Designing a minibinder against a DUF4325 domain-containing protein

The target, a DUF4325 domain-containing protein from Photobacterium galatheae: MICFNEPIEITKKFNGLSTREGGAEARKYLLNCLNTENNIIIDLGNINLSPSFADECIGRLVEAIGLDQFRARVKLVNVSVSSRTLLKLVIYQRAKLTS

The starting minibinder, 81 residues long: MSAREIKEELAKKYGGKIVGNLVIIKGITYKTADEILKYMESLGYMVIFEIEEDYDAFAFYNKKKDEVIYLRIKFVDEDDN

Co-folded model of the target and the binder:
């Protein structure tokens, strides 16, 4: 079942979109959302994510909850072409570390 | 347009195959894929990026119709050069 919850506009909520620190802050927010919601939708704003932000926010989220939980509970929308490639890289690198 | 008509249009235009709610397209570029994504948005579909290792996968969800269409793309613009 696809959740009707309002997408989390991560690019509007956090100022540090190019840094590991900003990515870690965003990740902590998302983890808290996952504590209260079965599913979340993350809106990435169609911007090109830096590798540092993508890894700290999404890559380490996958590491924290595992790939199966991530696939089941997290949906990504408004993902730019460059971010699609980057996200696959950081997600699968972290998934390998947790397997 | 219905989900069936959309799937048939995509399969016909881009040489794809339909497997239930999934359309499989091979042999297109990233630019053509983005045209498909924009087209689906214009029809009222949310474009969800699904994480797959070896291909690009998308779910298109129309909240008003409560309909989903899945797209799987295998690209060909990679060269050995």

The site combines a target strand carrying L76 and V77, the loop after it, and a helical stretch carrying V81, R84, K88, I91 and Y92. At the start, the binder's third strand pairs with the target strand through the backbone of F49. The binder's next loop reaches target I91 and Y92, while its acidic D34 and D56 form salt bridges with target R84.

All structures and binding outcomes here come from computation, not experiment. Each variant is made from and compared with the baseline, the best design so far. Residues belong to the binder unless marked as the target's.

What happens when the starting design takes D34E, E52K and F58Y? It ranks about the same, so the baseline stays. E34 keeps the salt bridge with target R84 and reaches target V81, while Y58 adds a hydrogen bond to that arginine. However, K52 puts a like charge beside target R71 in place of a salt bridge, and D56 loses its bridge to target R84. The gains and losses may cancel.

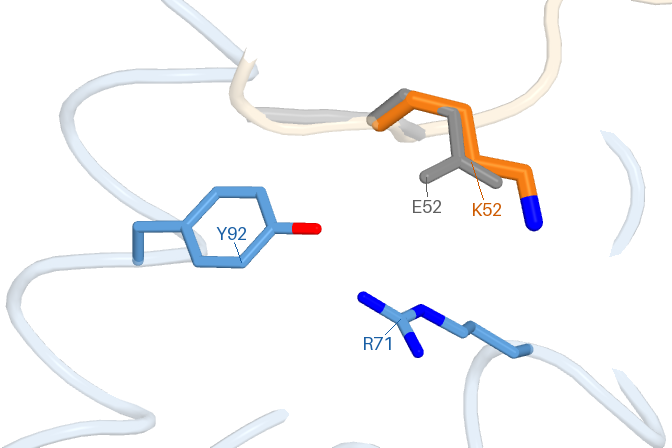
E52K, with the old side chain in gray, the new one in orange, and target R71 and Y92 in blue. Each close-up shows one of several predicted models, with close polar atoms joined by dashes; the description keeps to bonds found in a majority of the models.

How do D34E and F58Y fare alongside F75M? This variant ranks higher and becomes the baseline. The longer E34 again reaches target V81, and the Y58 hydroxyl group offers target R84 a hydrogen bond, although the salt bridges from E52 to target R71 and from D56 to target R84 disappear. Position 75 makes no stable contact before or after. The advantage over the previous variant could come from M75, from keeping E52, or from both.

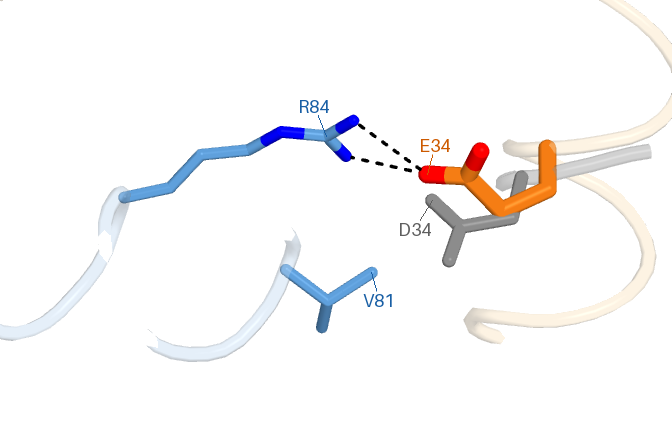
D34E beside target V81 and R84.

What follows from combining E34Y, F49D and E53W? The variant ranks far lower, has no reliably modelled binding position, and is dropped. In the baseline, F49 lies against target L76, V79, R84 and K88, and a small charged aspartate probably suits those hydrocarbon surfaces poorly. The other mutations also replace interface residues, so the cause cannot be isolated.

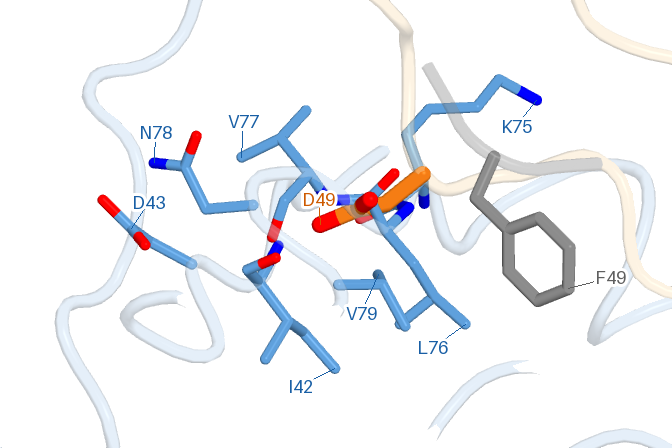
F49D near target L76, V77 and V79, with the variant laid onto the baseline's pose.

Where do L37E, E53K and Y58F leave the design? It is predicted to bind more weakly, and the baseline stands. E37 gains a salt bridge with target R84, but E34 loses its own, and F58 lacks the hydroxyl needed to hydrogen bond to that arginine. K53 still touches target Y92 without the earlier backbone hydrogen bond, and F49 loses its packing against target L76. The new bridge apparently fails to cover these losses.

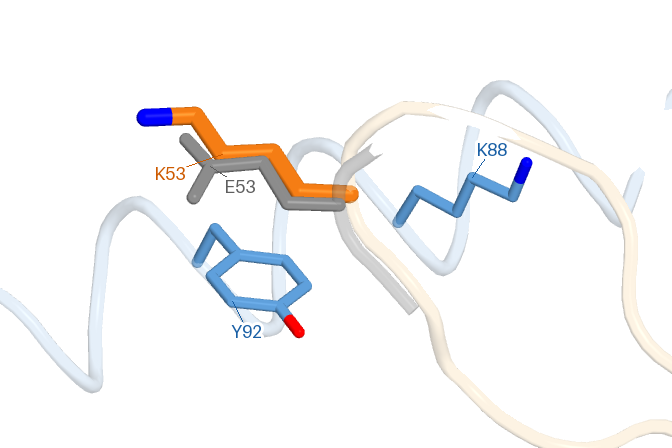
E53K beside target K88 and Y92.

What is the effect of E34D, M46F and Y61V? The variant ranks lower and is set aside. The contacts do not explain why: D34 and V61 keep their predecessors' partners, F46 touches target F4 as well as target V77, and E52 and E53 gain salt bridges with target R71 and K96, respectively. More contacts need not mean a better fit.

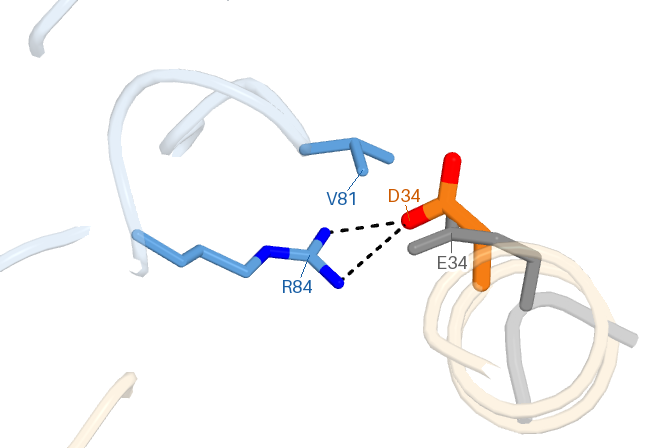
E34D with target V81 and R84.

How does D56N do on its own? It ranks lower, so D56 stays. The aspartate, on the fourth strand, only grazes target K88, whereas asparagine forms a hydrogen bond with it. The mutation also removes a negative charge near target K88 and R84, which suggests that attraction to this basic patch matters even without a close salt bridge.

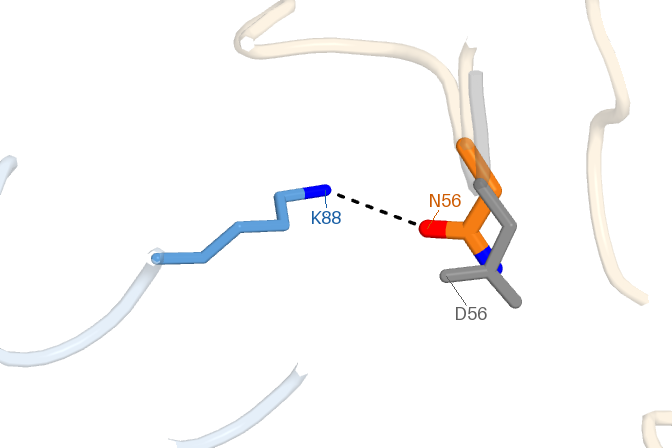
D56N next to target K88.

What do F49L, I51M and Y61K do together? The variant ranks far lower and is discarded, with no dependable model of the complex. The mutations alter separate packing patches: F49 around target L76 and V79, I51 against target I91 and Y92, and Y61 against target I2 and F4. Disturbing them all at once may be too much, even though leucine and methionine remain hydrophobic.

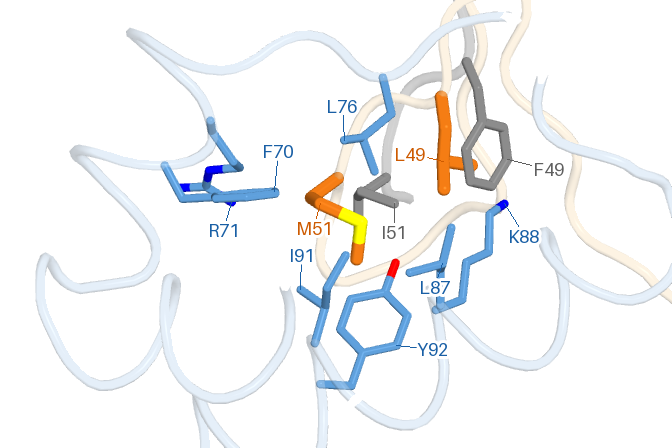
I51M and F49L among target L76, L87, K88, I91 and Y92.

How does a variant with F49M, Y58W and Y61I compare? It is predicted to bind more weakly and is not kept. M49 preserves the backbone pairing and packing partners of phenylalanine. W58 rests against target R84 without the tyrosine's hydrogen bond, and I61 loses touch with target I2 and F4. The salt bridge to target R84 also passes from E34 to D56. The losses at positions 58 and 61 are plausible causes, though neither is isolated.

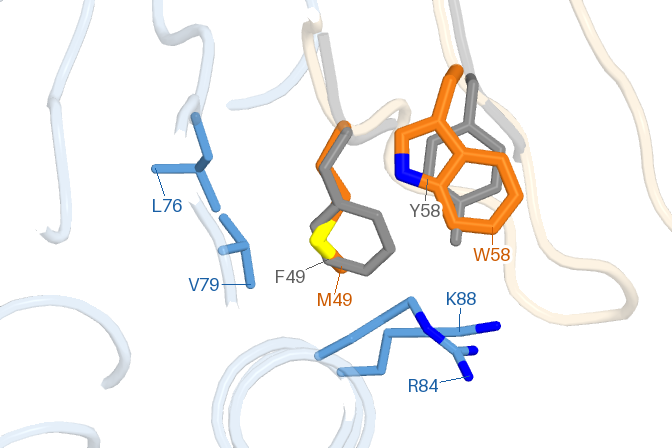
F49M and Y58W with target L76, V79, R84 and K88.

What does the single mutation E34W do? It ranks far lower, and E34 stays. The glutamate, on the second helix, touches target V81 and pairs with target R84, while the tryptophan variant cannot be placed on the target with confidence. A bulky ring may crowd this spot as well as removing its charge.

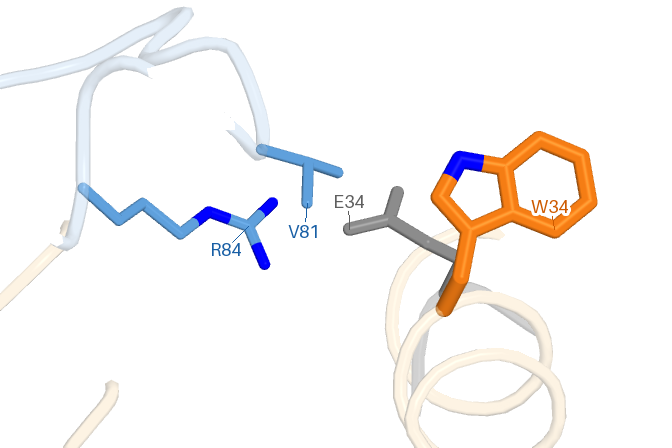
E34W beside target V81 and R84.

What comes of I48L, E53I and Y55L? The variant ranks far lower and is dropped, its position on the target uncertain. In the baseline, I48 lies against target K75, while E53 and Y55 use their backbones to hydrogen bond to target Y92 and K88. New side chains could reshape that loop, and leucine favors strands less than isoleucine does, but both explanations are inferences.

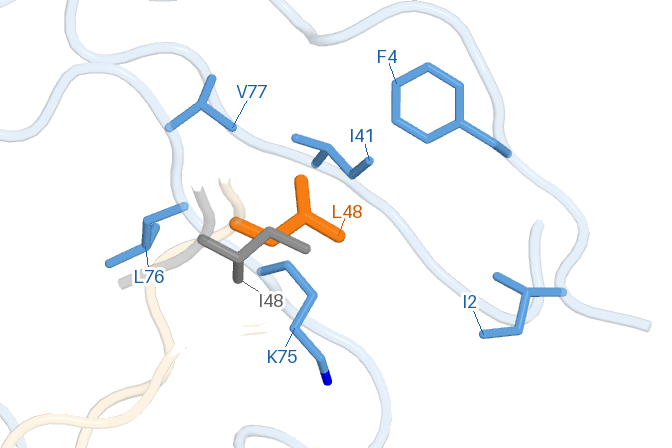
I48L near target K75, L76 and V77.

How does I48D fare alone? It is predicted to bind far more weakly, so I48 is retained. Aspartate still touches target K75 and even adds a hydrogen bond to the backbone of target L76, so the contacts alone do not explain the drop. Likely costs are stripping water from a charged group and weakening the strand that pairs with the target.

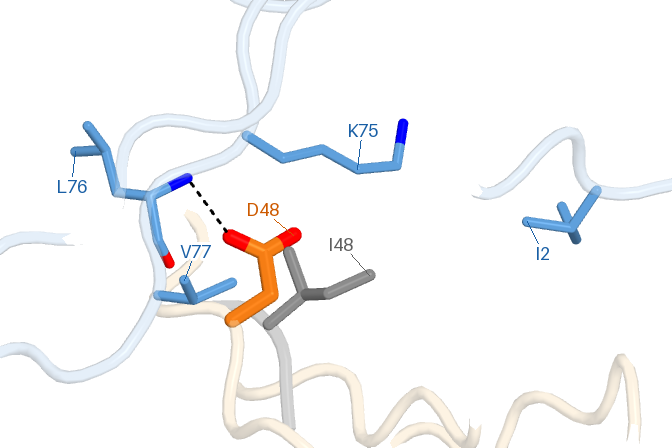
I48D with target I2, K75, L76 and V77.

Where do G27N, E34D and I51F place the design? It ranks lower, leaving the baseline unchanged. F51 spreads across target L76, L87, K88 and I91, but F49 stops packing against target L76 and K88, as though the rings compete for room. The backbone hydrogen bond to target Y92 moves from E53 to F51, the shorter D34 no longer reaches target V81, and N27 makes no lasting contact. New salt bridges from E52 and E53 do not rescue the variant.

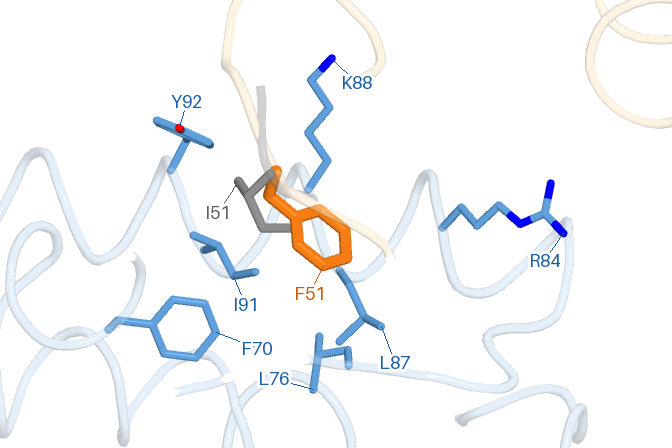
I51F among target L76, L87, K88, I91 and Y92.

What happens with I48L, E53W and Y58Q? The variant ranks far lower and is rejected. The original residues contact target K75, Y92 and R84, respectively, but no trustworthy complex shows what their replacements do. I48L and E53W have each appeared in another steep drop, always with other mutations, so neither can be blamed alone.

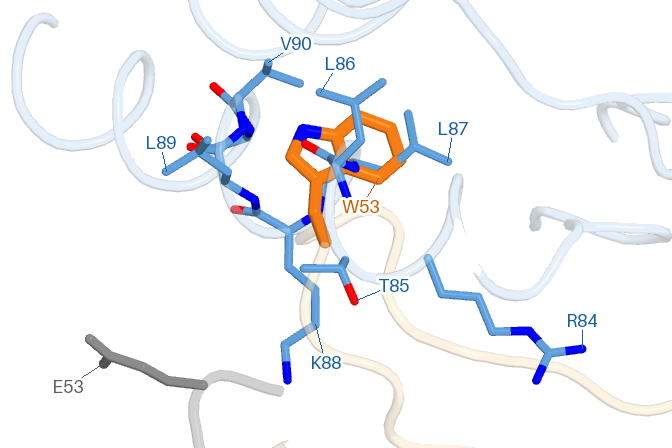
E53W with target residues R84 through I91, the variant laid onto the baseline's pose.

What is the effect of K7R, Y30I and E52K? The variant is predicted to bind more tightly and becomes the baseline. I30 sits against target V81, which tyrosine only brushed, and A33 joins it. E34 now touches target S80 and hydrogen bonds to the backbone of target V81. Meanwhile, target R84 loses its salt bridge with E34 and its packing with Y58. R7 has no stable contact, and K52 keeps the backbone hydrogen bond to target K88. A closer fit of the second helix is the likeliest explanation, although Y30I is not tested alone.

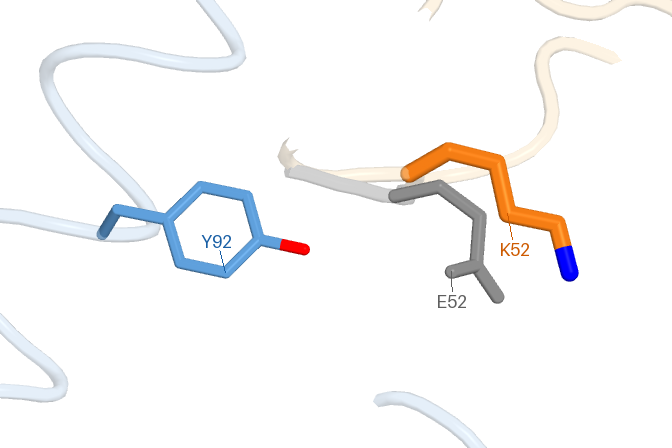
E52K near target Y92.

How does K74S compare with this baseline? It ranks about level and is not carried forward. Neither lysine nor serine at this fifth-strand position holds a contact with the target. Y58 picks up some packing against target V81, with no clear benefit.

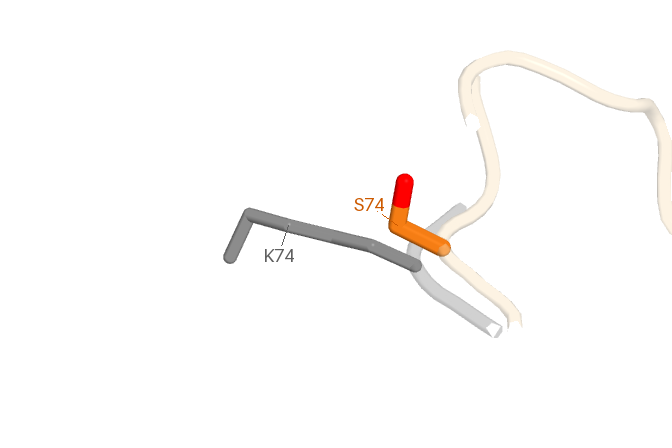
K74S, with no target residue close enough to be drawn.

What follows from E34Q, V47K and M75W? The variant ranks far lower, yields no convincing complex, and is dropped. In the baseline, E34 engages target S80 and V81, V47 pairs backbone to backbone with target N78, and M75 now leans on target R84. Lost negative charge, an added lysine and extra bulk near that arginine could each contribute.

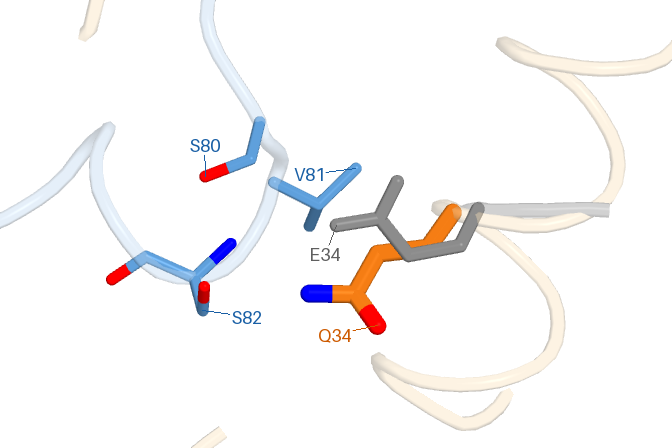
E34Q near target S80, V81 and S82, with the variant laid onto the baseline's pose.

What does A57L do by itself? It ranks higher and becomes the baseline. The contacts do not account for this: neither side chain steadily touches the target, I48 and F49 lose packing against target V77 and L76, respectively, and K52 loses its hydrogen bond to target K88. Leucine may fill space within the binder and steady the strand carrying D56 and Y58.

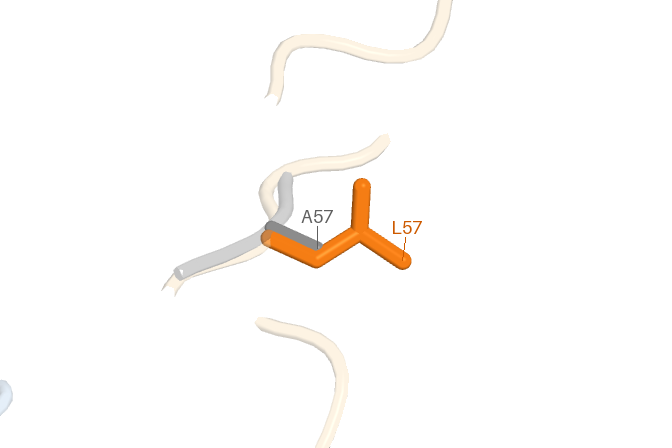
A57L, with no target residue near enough to appear.

How do F49V, I51Y and I73L fare together? The variant ranks far lower, with no reliable placement on the target, so the baseline holds. Valine may be too short to cover target V79, R84 and K88 as F49 does, and tyrosine may be too large where I51 meets target I91 and Y92. I73 only skims target V81, though its mutation could affect the fold.

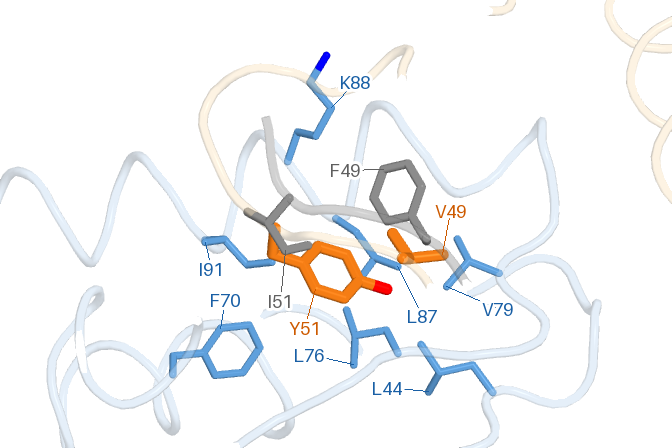
F49V and I51Y near target L76, V79, K88 and I91, with the variant laid onto the baseline's pose.

What comes of I48A, F49N and E53W? This variant ranks far lower and is discarded, its bound arrangement unresolved. I48 lies lightly against target L76 and V77, F49 anchors the strand pairing, and E53 engages target Y92. Removing large hydrophobic side chains from the pairing strand probably hurts, but that effect cannot be separated from E53W.

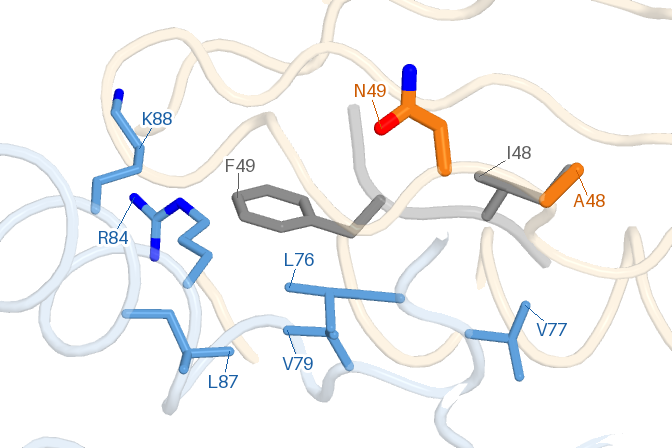
F49N and I48A near target L76, V77, V79 and R84, with the variant laid onto the baseline's pose.

The best design overall carries K7R, Y30I, D34E, E52K, A57L, F58Y and F75M. It ranks far higher than the start, and its interface is predicted with confidence.

Its sequence: MSAREIREELAKKYGGKIVGNLVIIKGITIKTAEEILKYMESLGYMVIFEIKEDYDLYAFYNKKKDEVIYLRIKMVDEDDN

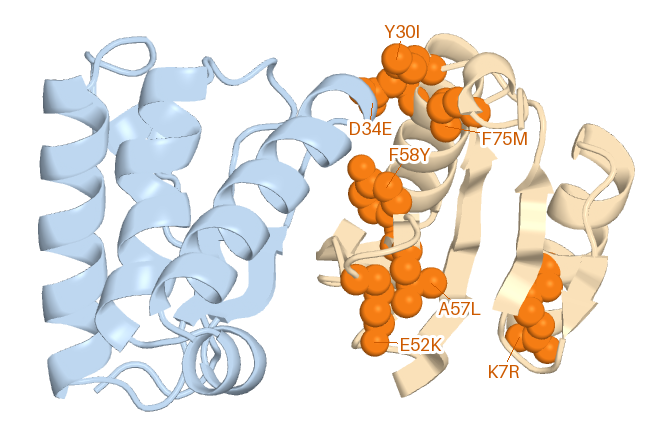
The whole final complex, with the target in pale blue, the binder in pale orange, and side chains that differ from the start as orange spheres.

The predictions favor a binder that pairs a hydrophobic strand with this target, using the backbones of V47 and F49 to meet target N78 and L76. They favor isoleucine over aspartate at 48, and point to phenylalanine at 49 and a compact hydrophobic residue at 51 against target I91 and Y92, although those positions change only in combinations. The adjoining loop holds target Y92 and K88 through the backbones of E53 and Y55.

Around target V81, the favored arrangement is aliphatic packing from I30, A33 and L37, with glutamate at 34 reaching the target backbone. Target R84 and K88 call for a negative charge at 56, with M75 packed against the arginine. Tyrosine at 58 hydrogen bonds to the backbone of target V79, and leucine at 57 helps without direct contact.

The predictions argue against tryptophan at 34, an acid at 48 and neutralizing D56. Less directly, they discourage replacing F49, I51, E53, Y58 or Y61. An added hydrogen bond or salt bridge is not enough reason to keep a mutation, since several variants gain one and still rank lower.